Mutating a nanobody against FlgN

The target was the FlgN protein from Planctomycetota: MDKKKKTEILSALALDYEILFNHTLEIKKVLLNDLSEGLLETIFEKRGLLLERMSLSIKYYNPINEFCNFTDSIRQDSEIDELLHKIKQKSNAITVLNEEIASLIKQHINNITSYLVKLREGKHYMDTIKMHYNITSSLIDMCG

The starting nanobody, numbered sequentially along its chain, was: EVQLVESGGGLVQAGGSLRLSCVASGITVEKSALAWYRQPPGNERDWVATIYKDFIMYADSVKGRFTVSRDNAKNTLYLQMNSLEPEDTATYYCWDYLDFIWGQGTLVTVSS

Computed backbone of the complex, before any changes:
């Protein structure tokens, strides 16, 4: 794969990480201010579609594994090094945000579970009302 | 419906300047991931520049000569092209990265 193609692929991946960071940050902002179920679901859906596209791109072209296998000429290219640095910086920032989001979601689940316990104690309706909380966050990590 | 309409192409002498516009509808350029591509005659499309929020990137061949920007009030993406060379001759396209929508293109011809 020539340098022009490698640069194009890495630039697209860097853009994907920028978009992923902003979607992830938006999730945190919603969780901190107001748990709007519709808004949060929309943001997670957009983030999920982006992650699926990133995963398919890596699967078909496997361009990151080529760069991560440390060819000397690729590692010494300042343009490629700059792109890899941008990707790593955003990947690290997304990791921190995901940890914060997981903590905020766990707190919300605990609060909802507490209310459900109170409803169950007061009424016999609780055996027909079961809520399964599935909070899923996933990131595509790059070599680093 | 997302639409991108490029304009501002034309004939210009080498060393000259030209500003291309891409007017968007159905999206807001402020929140969109947008790019400029160009297709030289008889060749494949080449990436030129990308803009998304504060993330801006340029191809090496245009760094320092081309500048991408937005006017959010006009919902328009711009490409300012300075120090034009004959190798910059191409049809220039605006592209919406997430929706996979291309504009119709605008032709730039740089004469020597």
């Amino acid at each position: 794969m020539d340098k022009k193609k490698k640069t194009e692929i890495l630039s697209a991946l860097a853009l994907d990480y920028e978009i992923l960071f902003n979607h992830t940050l938006e999730i945190k902002k919603v969780l901190l201010n107001d748990l709007s179920e519709g808004l949060l679901e929309t943001i997670f859906e957009k983030r999920g579609l982006l992650l699926e596209r990133m995963s398919l791109s890596i699967k078909y072209y496997n361009p990151i594994n080529e760069f991560c296998n440390f060819t000397d000429s690729i590692r010494q290219d300042s343009e490629i090094d700059e792109l890899l640095h941008k990707i790593k910086q955003k990947s690290n920032a997304i990791t921190v945000l995901n940890e914060e989001i997981a903590s905020l979601i766990k707190q919300h689940i605990n609060n909802i579970t507490s209310y459900l316990v109170k409803l169950r104690e007061g009424k016999h309706y609780m055996d027909t009302i079961k809520m399964h909380y599935n909070i899923t966050s996933s990131l595509i990590d790059m070599c680093g | 419906e997302v639409q991108l309409v490029e304009s501002g192409g034309g004939l210009v002498q080498a060393g000259g300047s030209l500003r291309l516009s891409c007017v968007a509808s159905g999206i807001t350029v402020e929140k969109s991931a947008l790019a400029w591509y160009r297709q030289p005659p008889g060749n494949e499309r080449d990436w030129v520049a990308t803009i998304y929020k504060d993330f801006i990137m340029y191809a090496d061949s245009v760094k320092g000569r081309f500048t991408v920007s937005r006017d959010n009030a006009k919902n328009t993406l711009y490409l300012q092209m300075n120090s034009l060379e004959p190798e910059d001759t191409a049809t220039y396209y605006c592209w919406d990265y997430l929706d996979f929508i291309w504009g119709q293109g605008t032709l730039v011809t740089v004469s020597s």

Every structure and every effect on binding described here was computed, not measured in an experiment.

The first mutant changed F to W at position 55 and F to R at position 100, and it underperformed the starting design in silico. F55, in CDR2, had rested against the target's A14, L15 and E18, while F100, in CDR3, lay against target R53. The mutant could not be placed reliably on FlgN, so there were no new contacts to explain the loss.

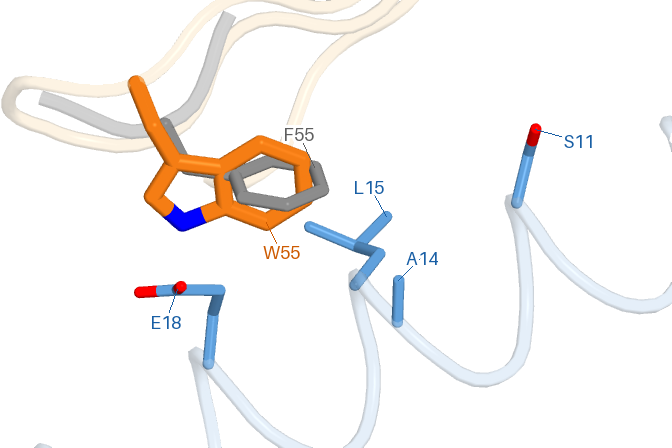
F to W at position 55, overlaid on the earlier pose near target A14, L15 and E18, with the old side chain gray, the new one orange and target residues blue. Here and below, any dashes link polar atoms that lie close in one sampled model; the text goes by what most predictions agree on, which may be fewer bonds.

Next came Y to F at position 52, F to K at 55 and F to D at 100. Predicted binding was weaker. Y52, in CDR2, had spanned target L15, E18, I19 and N22. Lysine near target E18 and aspartate near target R53 might look complementary, but each cost an aromatic ring, and no dependable pose emerged.

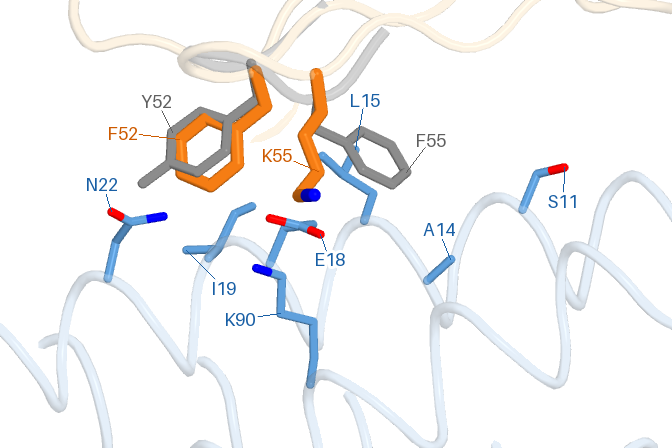
Y to F at 52 and F to K at 55, overlaid on the earlier pose near target L15, E18, I19 and N22.

With Y to H at position 97 and F to R at 100, the nanobody was a far better predicted binder. Y97, in CDR3, had touched target L15, D16, I19 and R53, with hydrogen bonds to D16 and the backbone of A12. The smaller H97 sat against A12, L15 and D16, kept the D16 bond and made a backbone hydrogen bond with R53. R100 stayed against target R53 despite their like charges.

Elsewhere, the binder's W47 reached target T7, Y52 gained a hydrogen bond to N22, and D60 gained a backbone hydrogen bond with E79. The nanobody may have settled more snugly, though neither mutation could be credited alone. This became the running best.

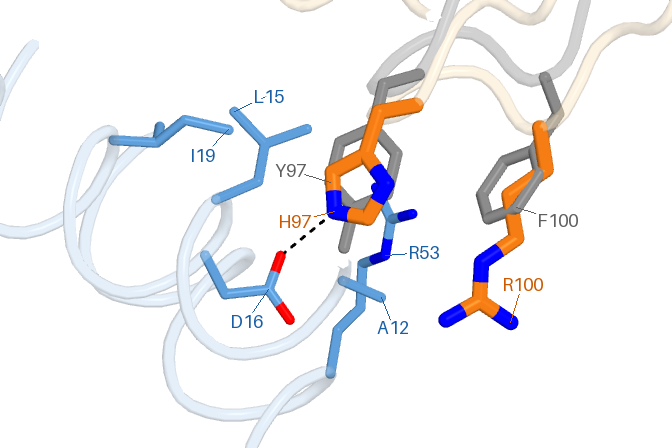
Y to H at 97 and F to R at 100, with target A12, L15, D16, I19 and R53.

Changing F to S at position 55 and R to N at 100 made predicted binding much weaker. Both side chains became short and polar, plausibly leaving target A14, L15, E18 and R53 less covered, but the modelled complex was too uncertain to confirm this.

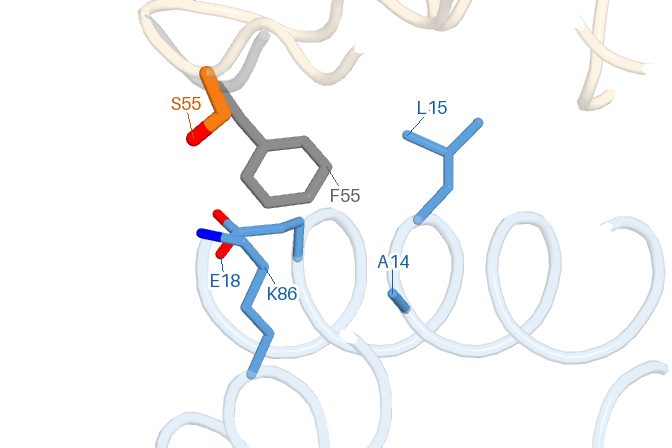
F to S at 55, overlaid on the earlier pose near target A14, L15 and E18.

A mutant with Y to M at position 52 and F to Y at 55 underperformed badly in silico. Methionine lacked the ring and hydroxyl with which Y52 had covered target L15 and I19 and bonded to N22, whereas position 55 merely gained a hydroxyl. Without a trustworthy pose, their effects could not be separated.

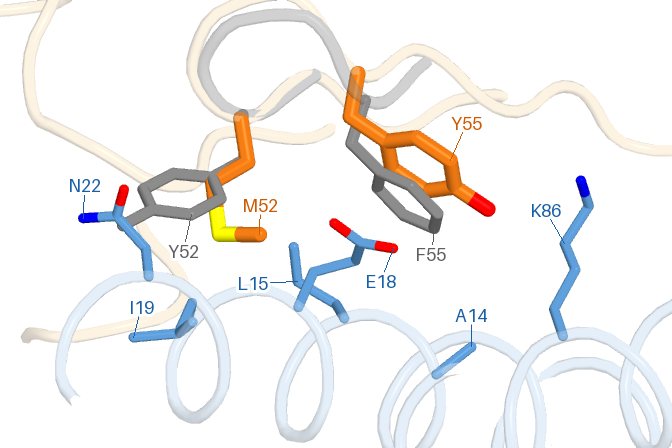
Y to M at 52 and F to Y at 55, overlaid on the earlier pose near target L15, E18, I19 and N22.

A to V at position 33, together with M to L at 57, was predicted to be very harmful. A33, in CDR1, had fitted against target L15 and I19, and M57, in CDR2, against L83 and K86. Either branched replacement might have fitted awkwardly, but the mutant's placement was unresolved.

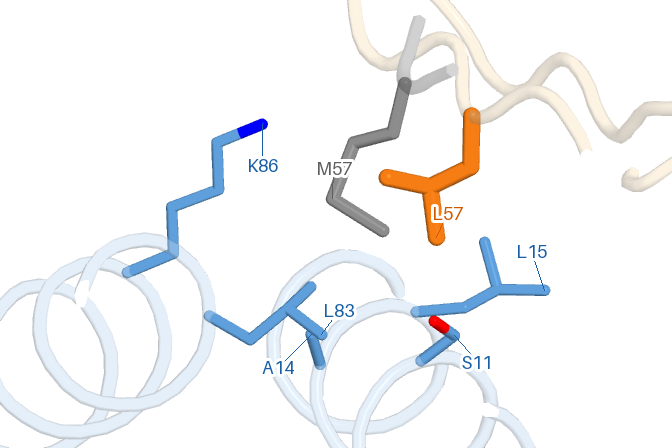
M to L at 57, with target L15, L83 and K86.

The combination of F to L at position 55 and L to H at 98 gave a much poorer predicted binder. It removed the ring over target A14, L15 and E18, and put a polar side chain where CDR3's L98 had met the hydrophobic I19. No convincing complex showed which mattered more.

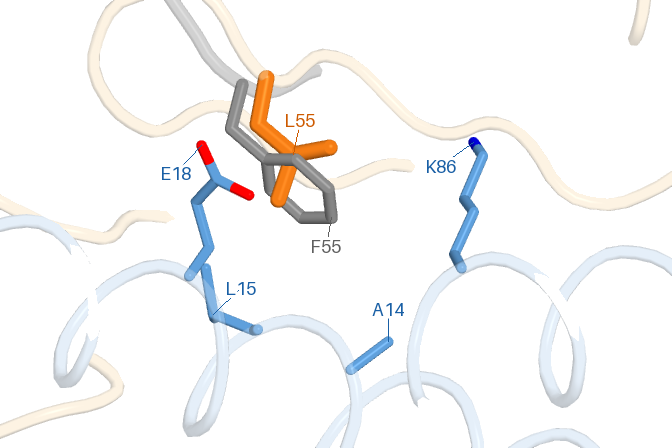
F to L at 55, with target A14, L15 and E18.

Predicted binding was also far weaker with Y to K at position 52 and H to V at 97. Lysine brought a charge to a site beside target L15 and I19, and valine could not reproduce the histidine side chain's hydrogen bonding near D16. Both explanations were inferences, as the pose was unreliable.

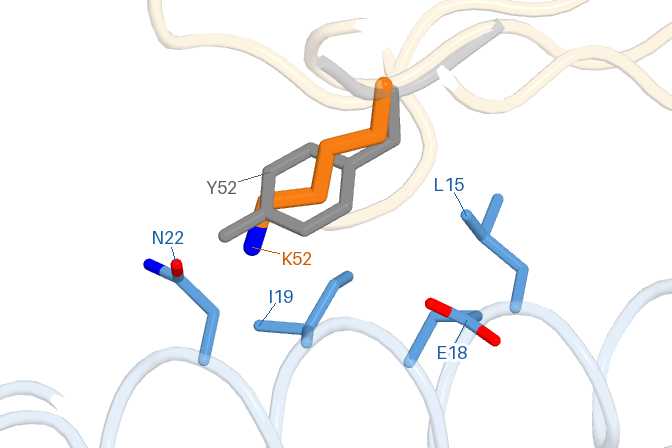
Y to K at 52, overlaid on the earlier pose near target L15, E18, I19 and N22.

F to L at position 55, now paired with A to D at 59, underperformed by a wide margin in silico. A59 had only grazed target E79, so aspartate may have introduced repulsion there while position 55 again lost its ring. The binding arrangement remained uncertain.

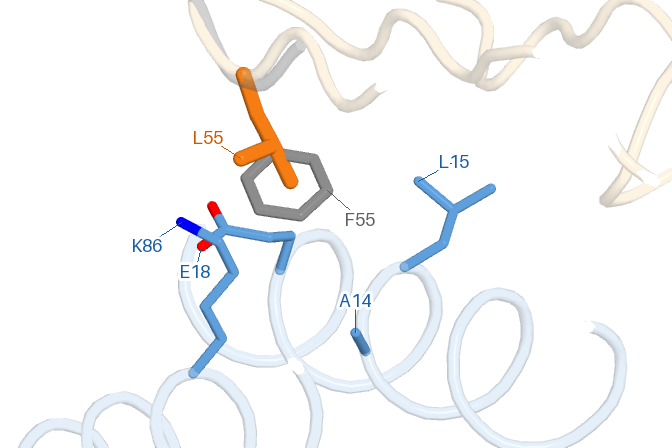
F to L at 55, overlaid on the earlier pose near target A14, L15 and E18.

In CDR3, H to K at position 97 and D to Q at 99 were together predicted to be strongly harmful. D99 had made no consistent target contact, whereas H97 had nestled against target A12, L15 and D16. Lysine could in principle pair with D16, yet no credible pose was found, hinting that shape mattered here as well as charge.

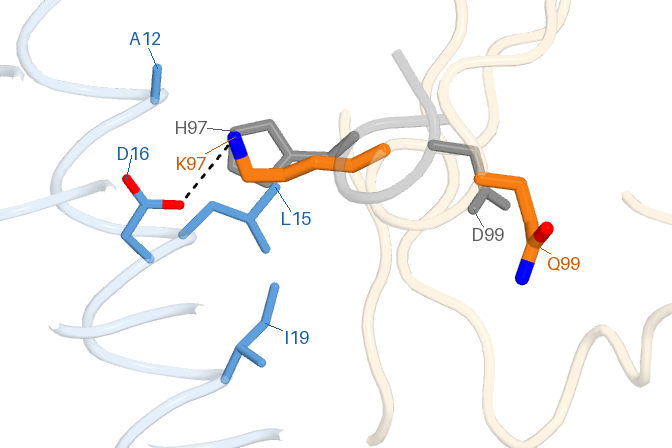
H to K at 97 and D to Q at 99, with target A12, L15, D16 and I19.

Two phenylalanines, Y to F at position 52 and L to F at 98, made a poorer predicted binder. F52 still covered target L15, E18, I19 and N22, but without the hydroxyl it lost the N22 hydrogen bond. F98 still touched I19, but the backbone hydrogen bond with target R53 disappeared. The binder's K53 picked up a bond to N22, apparently not enough to compensate.

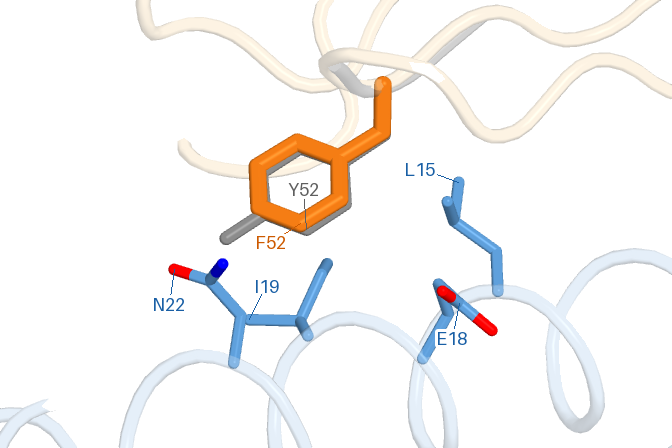
Y to F at 52, with target L15, E18, I19 and N22.

The next mutant carried Y to T at position 52, L to I at 98 and R to Q at 100, and its predicted binding was much weaker. Threonine was probably too short to span target L15 through N22 as tyrosine had. The residues facing target I19 and R53 changed too, however, and no reliable structure singled out a cause.

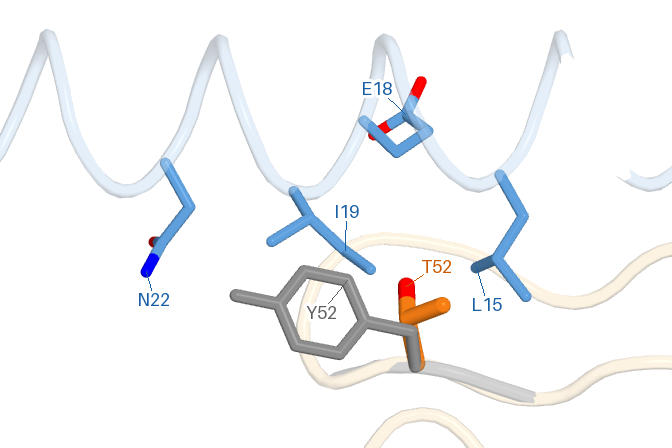
Y to T at 52, overlaid on the earlier pose near target L15, E18, I19 and N22.

F to Y at position 55 with M to L at 57 outperformed the running best in silico. Y55 kept target L15 and E18 and traded A14 for K86, while L57 held methionine's contacts with L83 and K86. A ring with a polar tip may suit this border between hydrophobic and charged residues. Both mutations had appeared in losing mutants, which now cast suspicion on their earlier partners, M52 and V33. The pair was carried forward.

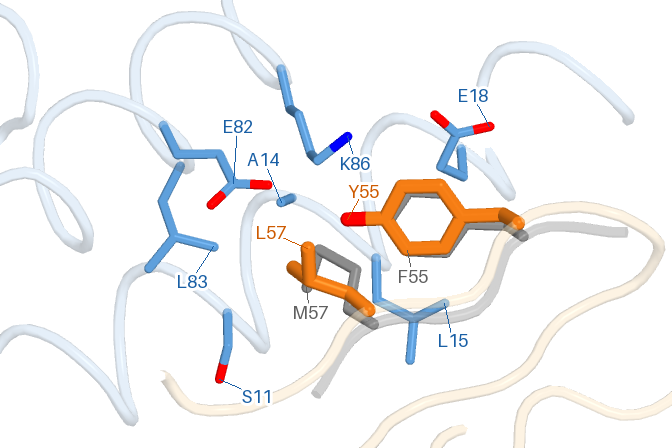
F to Y at 55 and M to L at 57, with target L15, E18, L83 and K86.

Enlarging two side chains, Y to W at position 55 and L to F at 98, was predicted to be very harmful. Y55 had touched target L15, E18 and K86, and L98 had met I19 and made a backbone hydrogen bond with R53. That bond had vanished in the earlier F98 mutant, but this complex was too poorly defined to check.

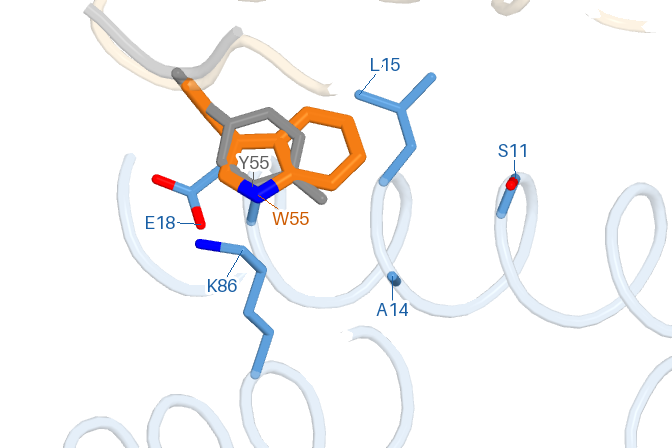
Y to W at 55, with target A14, L15, E18 and K86.

With K to E at position 31, K to Q at 53 and Y to W at 55, predicted binding was stronger. W55 gave up target K86, regained A14, kept L15 and hydrogen-bonded to E18, as its indole NH allows. Position 31, in CDR1, had no lasting target contact before or after, and Q53 only brushed N22, which the binder's K53 had rested against. W55 offered the most visible explanation, but it had also appeared in two losing mutants, so the two lysine replacements may have mattered. All three mutations were kept.

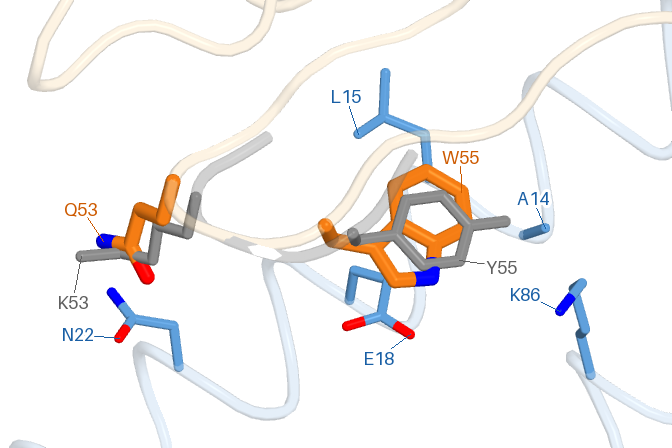
Y to W at 55 and K to Q at 53, with target A14, L15, E18 and N22.

That mutant was the best overall, a far better predicted binder than the start, with a moderately confident modelled interface. It carried E31, Q53, W55, L57, H97 and R100: EVQLVESGGGLVQAGGSLRLSCVASGITVEESALAWYRQPPGNERDWVATIYQDWILYADSVKGRFTVSRDNAKNTLYLQMNSLEPEDTATYYCWDHLDRIWGQGTLVTVSS

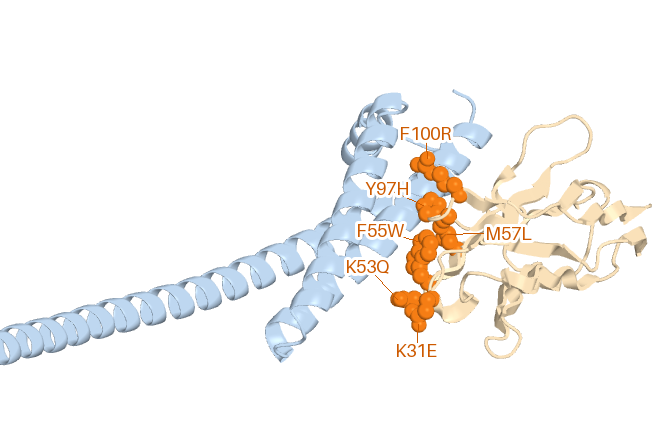
The final complex, with the target pale blue, the binder pale orange and side chains that differ from the start as orange spheres.

The predictions favor a binder that covers the target's helical L15 and I19 with A33, T50, Y52, W55, H97 and L98, while hydrogen-bonding to neighboring D16, E18 and N22. They favor tyrosine at 52, an aromatic ring at 55, histidine at 97 and leucine at 98. Leucine at 57 and arginine at 100 fit alongside these, the latter despite facing target R53. The framework extends the modelled interface, with W47 against target T7 and S11, D60 against E79, and salt bridges from D46 to K4 and K63 to E82.

The changes to avoid, by these predictions, are replacing Y52 or L98, removing the ring at 55, putting valine or lysine at 97, and probably enlarging A33 or making 59 acidic. Lysines placed near the target's acidic residues never appeared in an improved mutant. Because every mutant combined mutations, these preferences are best read as patterns among combinations.